# Editing a nanobody against the phage gp6-like head-tail connector protein

Target, the phage gp6-like head-tail connector protein: MEIEESSLAEKLKAHLHFEEGMDDSLLELYIKNAEKYVKKATGKQAEYLVIMVAGIMFEYRVSEKELGEALEAMTPFFVQEAFVDEETNEQP

Starting nanobody, numbered sequentially along the chain: QVKLEESGGGLVQAGRSLRLSCAASEHIDSLNAIGWFRQAPGKERESVAVILRGIGRISYADSVKGRFTISRDNAKKTLYLQMNSLKPEDTAVYYCAARGSEPGSRRSWGQGTQVTVSS

In silico complex, binder last:
Amino acid sequence: MEIEESSLAEKLKAHLHFEEGMDDSLLELYIKNAEKYVKKATGKQAEYLVIMVAGIMFEYRVSEKELGEALEAMTPFFVQEAFVDEETNEQP
Amino acid sequence: QVKLEESGGGLVQAGRSLRLSCAASEHIDSLNAIGWFRQAPGKERESVAVILRGIGRISYADSVKGRFTISRDNAKKTLYLQMNSLKPEDTAVYYCAARGSEPGSRRSWGQGTQVTVSS
């Protein structure tokens, strides 16, 4: 089932407050880049971090300085995630 | 699973320095993340200094910035924590922790070494 990819895109749209009809053609690119970054930072692709990082990458896409500062501010979350054993499998 | 063993703890007067070592079973540069944590009596374990190698970042707790320095000797498979200007508030059990780069890697913890800073 390929439902997981569209679910993450919908969560990102909600996080960014996208309205119906807005152009979302690049959201998958931001998600893909965020997944790579979170995996480099923590060794995992925790969904909430992927959404937060994708949102940062989208919001600050035109400001190299602000993008760098926002990603650096994520460091405590990356430290925490890197040193938990793992995400639990999904639960009801 | 990387194995970790801390050493170098002890009793030291405030204002003095101490250097902790963590011997790892793998080269430090093969790990995705490695660092130092501490737990004082009655408190939760907190990060002190961590290397996030995958994004080239070192993180320090605000309470130790400018006083503690994390470093490593990859050839000796050893991580260090240089602790300068020690304060009684630095009294804790210090732990080395790491996570490997392999998919599905789990974190590892050392047994801890006691650091006690007297007034």

Every structure and binding outcome here was computed, with no laboratory measurement behind it.

## Mutant 1

This mutant had tryptophan in place of Asn32 (CDR1), alanine in place of Ser59 (CDR2) and tyrosine in place of Arg107 (CDR3). Its predicted interaction with the target was weakened.

Asn32 had hydrogen-bonded to the backbone of target Lys40 and Gly43, where tryptophan only packed. Tyrosine gave up arginine's salt bridge to target Asp85 and its hydrogen bond to the Phe83 backbone, while position 59 stayed peripheral. New packing against target Pro92 apparently could not repay the lost polar contacts.

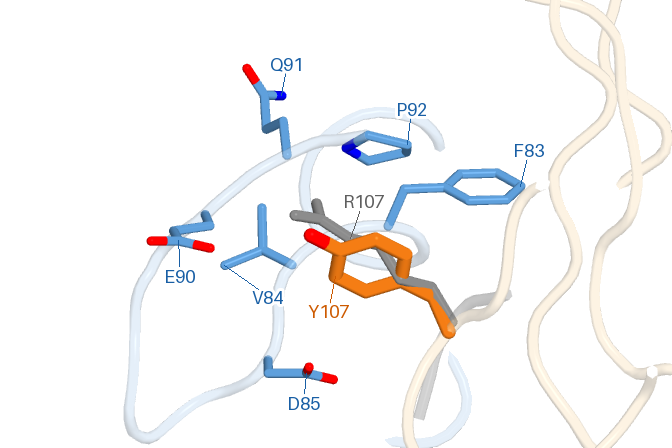
Tyrosine (orange) in place of Arg107 (gray), with target residues including Phe83, Asp85 and Pro92 in blue. Only one of the repeated predictions is pictured each time, with dashes for its possible hydrogen bonds; the discussion ignores those that don't recur across predictions.

## Mutant 2

Benchmarked against the baseline, valine in place of Ala33 (CDR1) ranked about equally for predicted binding. Valine reached target Ala82 as well as Phe83, but the nanobody's Val50 lost contact with Phe83, perhaps cancelling the gain. The edit was not kept.

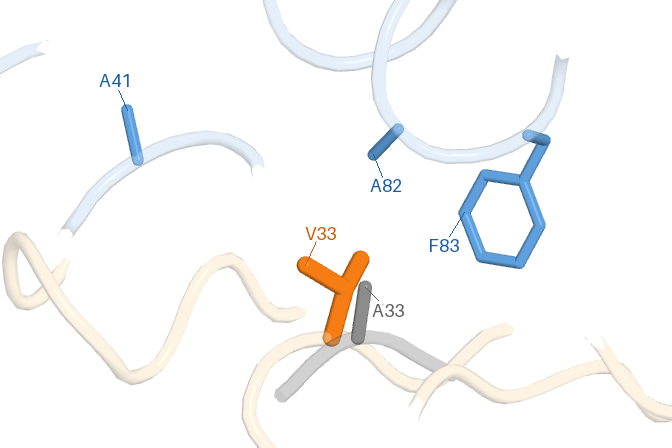
Valine in place of Ala33, with target Ala41, Ala82 and Phe83.

## Mutant 3

On this prediction, tyrosine in place of Asn32, arginine in place of Ile34 (CDR1) and methionine in place of Ile55 (CDR2) would make binding far weaker.

No reliable complex emerged, so the new contacts were unknown. Ile55 had nestled against target Tyr37, Lys40, Ala41 and Phe78. Ile34 had scarcely met the target, but that position usually faces a nanobody's core, where a charge could be disruptive.

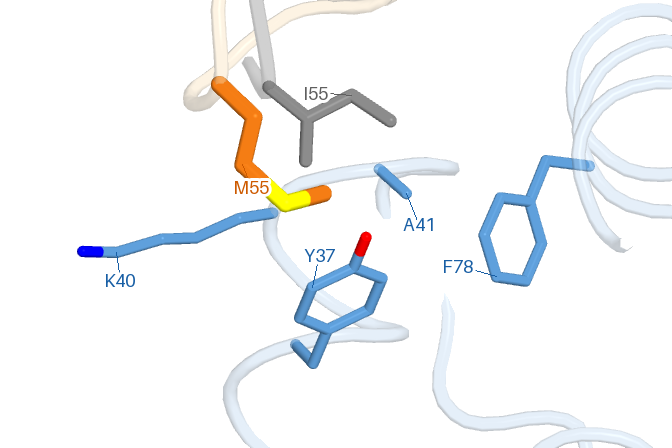
Methionine in place of Ile55, with target Tyr37, Lys40, Ala41 and Phe78.

## Mutant 4

Introducing arginine in place of Asn32 and tryptophan in place of both Ala97 and Arg107 (CDR3) was predicted to lower binding sharply. Ala97 and Arg107 had both rested on target Phe83. Two large indole rings may have crowded that spot, though the pose was too uncertain to tell.

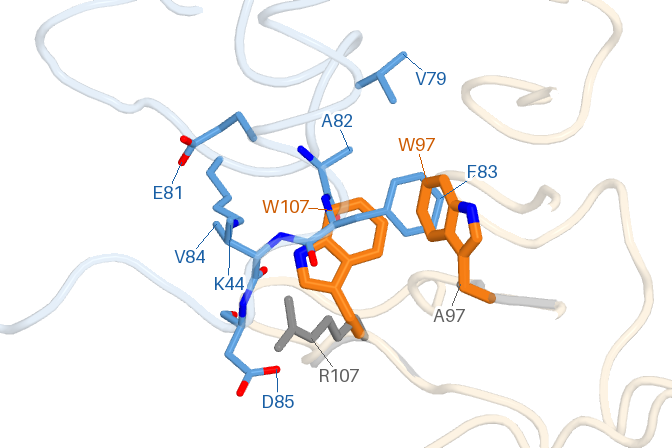
Tryptophan in place of Ala97 and Arg107, overlaid on the baseline pose, with target Ala82, Phe83 and Asp85.

## Mutant 5

With aspartate in place of Val50, tyrosine in place of Leu52 and leucine in place of Ile55, all in CDR2, the modelled interaction was greatly weakened.

Val50 and Leu52 had covered target Val79, and Val50 also met Phe83. Burying a carboxylate against such greasy side chains is usually costly, but without a trustworthy structure no single edit could be blamed.

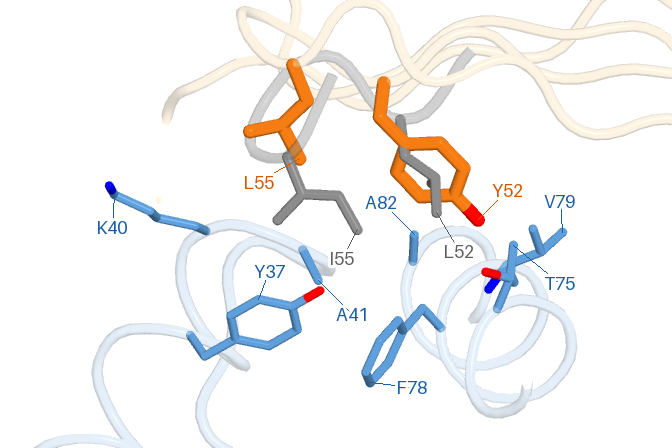
Tyrosine in place of Leu52 and leucine in place of Ile55, overlaid on the baseline pose, with target Tyr37, Phe78 and Val79.

## Mutant 6

Against the baseline, a mutant with alanine in place of Leu52, leucine in place of Ile55 and histidine in place of Ser105 (CDR3) ranked far lower for predicted binding. Its placement was unresolved. Ser105 had only grazed target Asp85, whereas shortening Leu52 plausibly removed useful packing on target Val79.

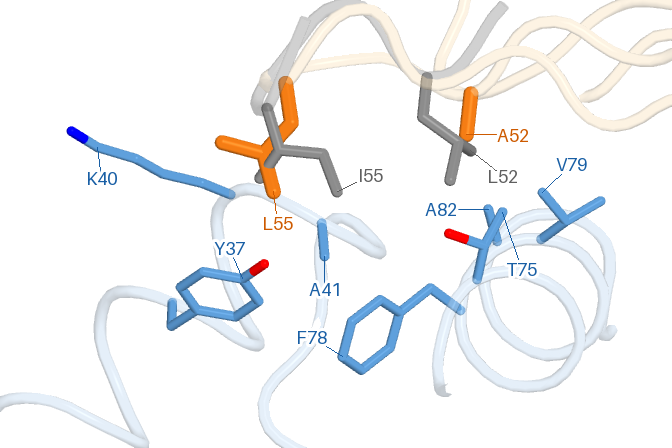
Alanine in place of Leu52 and leucine in place of Ile55, with target Tyr37, Phe78 and Val79.

## Mutant 7

As computed, leucine in place of Ile34, alanine in place of Leu52 and glycine in place of Ser105 would make binding much weaker. Again there was no dependable pose. Of the replaced residues, only Leu52 had made substantial contact, reinforcing the suspicion that alanine was too short to cover target Val79.

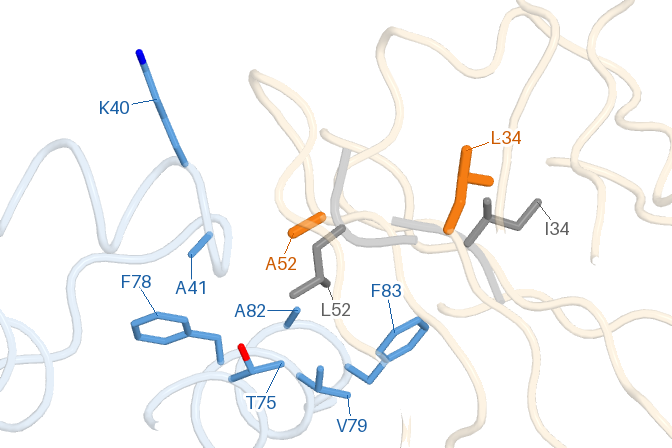
Alanine in place of Leu52 and leucine in place of Ile34, with target Val79 and Phe83.

## Mutant 8

Introducing histidine in place of Val50 lowered predicted binding. Histidine touched the same target residues, Val79 and Phe83, so the contacts alone did not explain the drop. Its polar ring probably suited this hydrophobic patch less well.

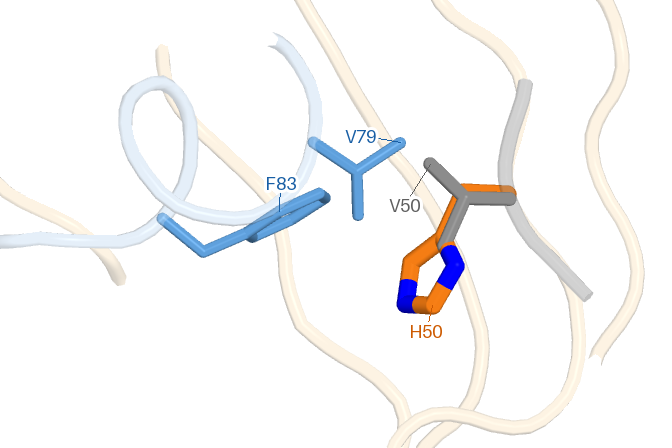
Histidine in place of Val50, with target Val79 and Phe83.

## Mutant 9

With isoleucine in place of Val50, the predicted interaction was roughly preserved. Packing on target Val79 and Phe83 persisted, suggesting that aliphatic character mattered more than an extra carbon. The starting design remained the baseline.

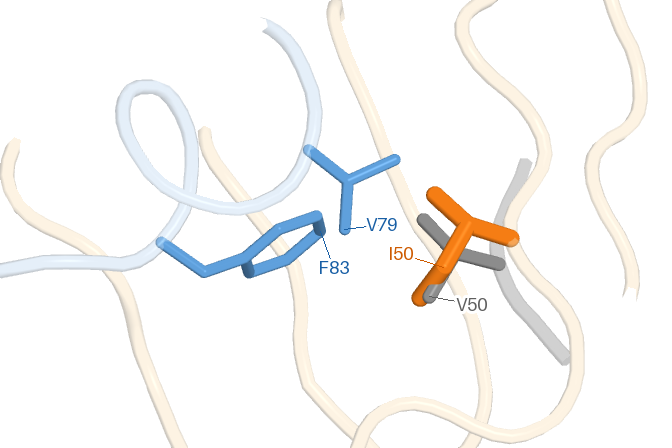
Isoleucine in place of Val50, with target Val79 and Phe83.

## Mutant 10

This mutant had glutamine in place of Asn32, leucine in place of Ile55 and proline in place of Arg107. Benchmarked against the baseline, it ranked higher for predicted binding, and all three edits were carried forward.

Gln32 kept the hydrogen bond to the target's Lys40 backbone and lay against Thr42 and Gly43. Leu55 retained isoleucine's partners. Pro107 surrendered arginine's polar bonds but packed along target Phe83, Val84 and Asp85, while the nanobody's framework residues Phe37 and Trp109 reached target Pro92. A better fit may have outweighed the lost salt bridge, though no edit was isolated.

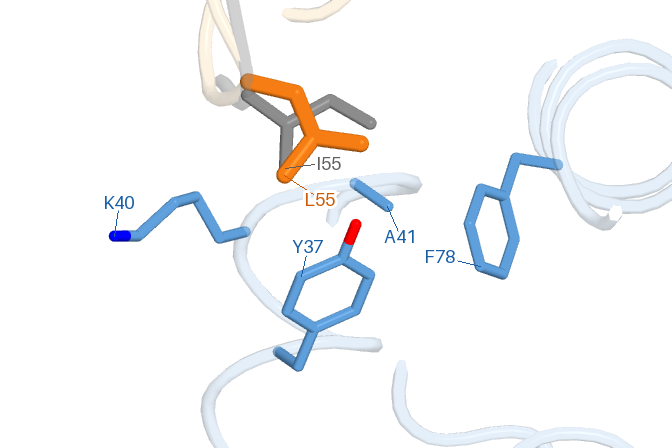
Leucine in place of Ile55, with target Tyr37, Lys40, Ala41 and Phe78.

## Mutant 11

On this prediction, asparagine in place of Gln32, methionine in place of Leu55 and lysine in place of Arg57 (CDR2) would make binding far weaker.

Arg57 had hydrogen-bonded to target Tyr37, Thr75 and the Leu71 backbone. Lysine kept the charge but lacked the branched guanidinium group that can bridge several partners. This was only a possible cause, since the mutant could not be placed reliably.

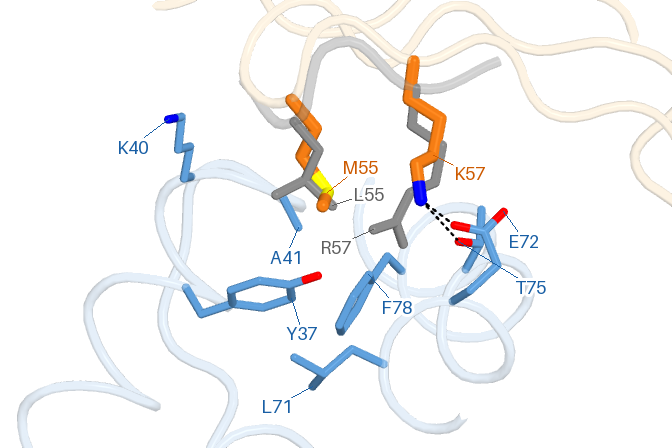
Methionine in place of Leu55 and lysine in place of Arg57, with target Tyr37, Leu71 and Thr75.

## Mutant 12

Introducing phenylalanine in place of Gln32, arginine in place of Leu52 and threonine in place of Arg57 lowered computed binding steeply.

Phe32 packed on the target without bonding to its Lys40. Arg52 exchanged packing on target Val79 for a hydrogen bond to the Ala41 backbone, and Thr57 made no lasting contact. The nanobody's Leu55 and Arg99 also lost contacts, suggesting a wider loosening.

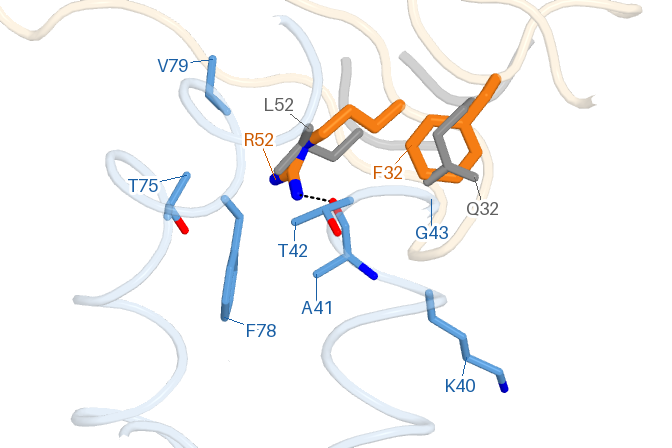
Phenylalanine in place of Gln32 and arginine in place of Leu52, with target Lys40, Ala41 and Val79.

## Mutant 13

With valine in place of Ala33, the predicted interaction was strengthened, and this became the baseline.

Valine again added target Ala82 to its contact with Phe83, but this time the nanobody's Val50 lost nothing. Arg99 (CDR3) gained a hydrogen bond to the target's Thr42 backbone, giving up one to Val84 and its packing on Ala82. An edit that was neutral in mutant 2 thus appeared to depend on its surroundings.

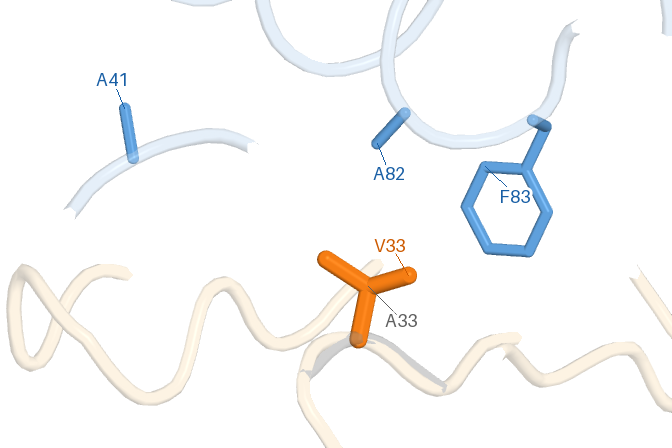
Valine in place of Ala33, with target Ala41, Ala82 and Phe83.

## Mutant 14

Compared with the baseline, a mutant with asparagine in place of Gln32, phenylalanine in place of Leu55 and glycine in place of Arg99 ranked far lower for predicted binding.

No convincing complex was found. Glycine had no side chain to replace arginine's bonds to the target backbone at Thr42 and Ala82, and phenylalanine may have been too bulky for leucine's niche.

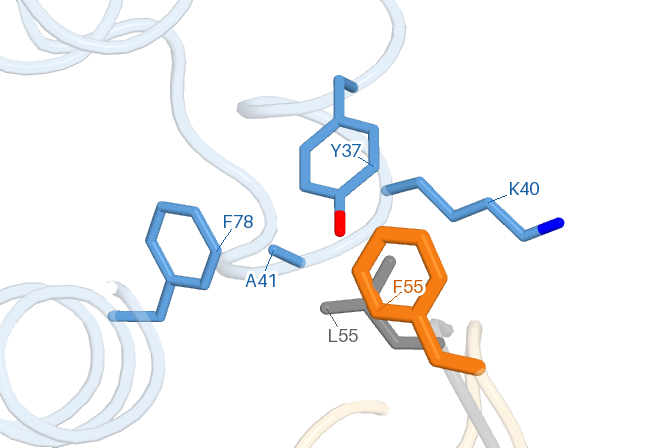
Phenylalanine in place of Leu55, with target Tyr37, Lys40, Ala41 and Phe78.

## Mutant 15

As modelled, leucine in place of Arg53 (CDR2), glycine in place of Glu102 (CDR3) and alanine in place of Ser105 would make binding stronger. All three joined the baseline.

Direct contacts did not explain this: none of these positions held the target steadily, and Ala105 merely brushed its Glu86. The effect may have been indirect. Arg99 gained a salt bridge to target Glu86 and moved a backbone hydrogen bond from Thr42 to Val84, while Trp109 met target Phe83. Arg57, however, lost a salt bridge to target Glu72.

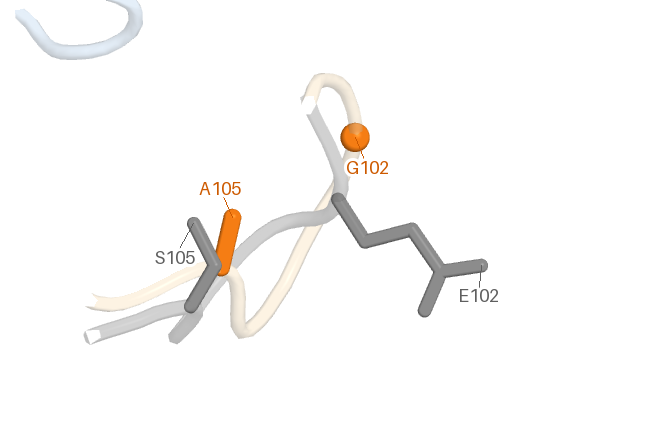
Alanine in place of Ser105 and glycine in place of Glu102, with no target residue near enough to draw.

## Mutant 16

Introducing tyrosine in place of Arg106 (CDR3) was predicted to lower binding. Arginine had formed salt bridges with target Asp85 and Glu87, whereas tyrosine hardly reached Asp85. The nanobody's Phe37 also parted from target Pro92. This lone edit suggested that the acidic loop favored a positive partner.

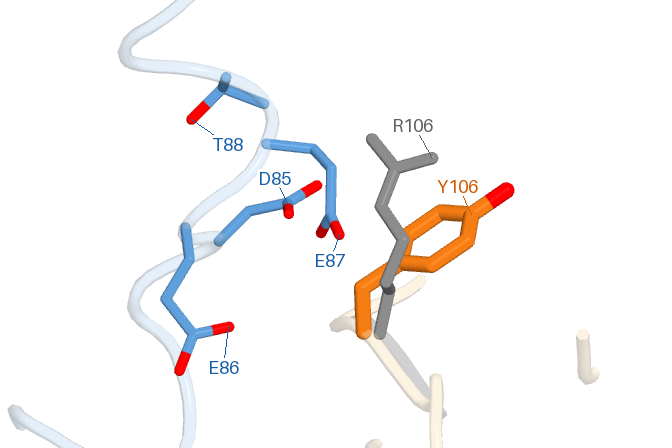
Tyrosine in place of Arg106, with target Asp85, Glu86 and Glu87.

## Mutant 17

With alanine in place of Leu52, threonine in place of Gly54 (CDR2) and isoleucine in place of Pro107, the computed interaction was severely weakened.

The binding geometry was uncertain. Alanine may again have uncovered target Val79. Replacing the flexible glycine near target Lys40, or the rigid proline along target Phe83 to Asp85, could also have reshaped the nanobody's loops.

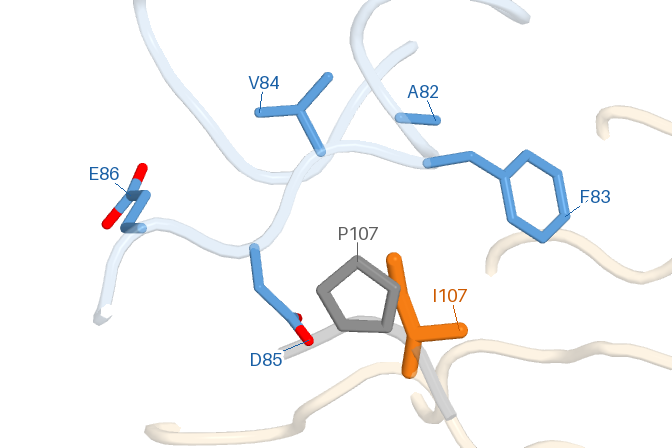
Isoleucine in place of Pro107, with target Phe83, Val84 and Asp85.

## Mutant 18

Against the baseline, a mutant with phenylalanine in place of Gln32, threonine in place of Arg57 and lysine in place of Arg99 ranked much lower for predicted binding.

Phe32 lost the hydrogen bond to target Lys40, and Thr57 found no stable partner. Lys99 kept arginine's unfavorable closeness to the positive target Lys44 without its backbone bonds or its salt bridge to Glu86. The nanobody's Val33, Val50 and Pro107 also lost some packing.

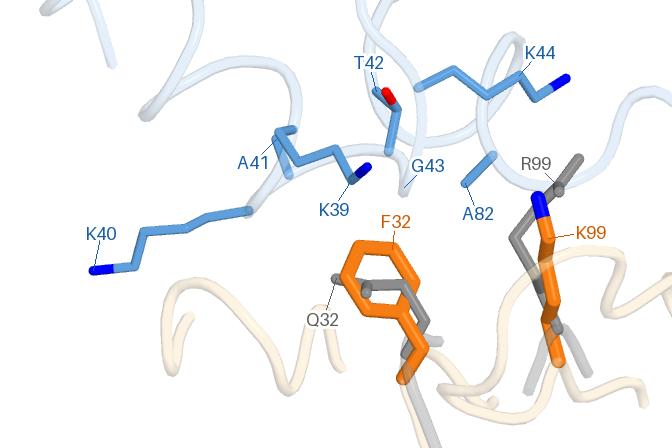
Phenylalanine in place of Gln32 and lysine in place of Arg99, with target Lys40, Lys44 and Ala82.

## What the target wants from a binder

Mutant 15 was the best design, ranking far above the start for predicted binding. It carried Gln32, Val33, Leu53, Leu55, Gly102, Ala105 and Pro107.

Final nanobody: QVKLEESGGGLVQAGRSLRLSCAASEHIDSLQVIGWFRQAPGKERESVAVILLGLGRISYADSVKGRFTISRDNAKKTLYLQMNSLKPEDTAVYYCAARGSGPGARPSWGQGTQVTVSS

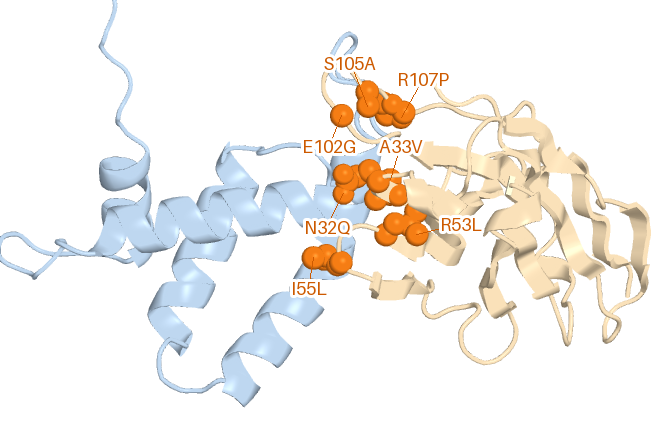
The final complex, with the target pale blue, the nanobody pale orange and side chains that differ from the start as orange spheres.

The predictions favored a hydrophobic center. Nanobody Val33, Phe37, Val50, Ala97, Pro107 and Trp109 gathered around target Phe83, Leu52 covered target Val79, and Leu55 sat against target Tyr37 and Phe78. Position 50 accepted valine or isoleucine.

Around that center, they favored long polar side chains: Gln32 for the target's Lys40 backbone, Arg57 for its Tyr37 and Thr75, and Arg99 and Arg106 for its acidic loop from Asp85 to Glu87.

Single edits argued against a polar ring at position 50 and against losing the charge at 106. Replacing Leu52, Arg57 or Arg99, putting an aromatic ring at 32, or putting methionine or phenylalanine at 55 also looked best avoided, although those edits were only assessed alongside others.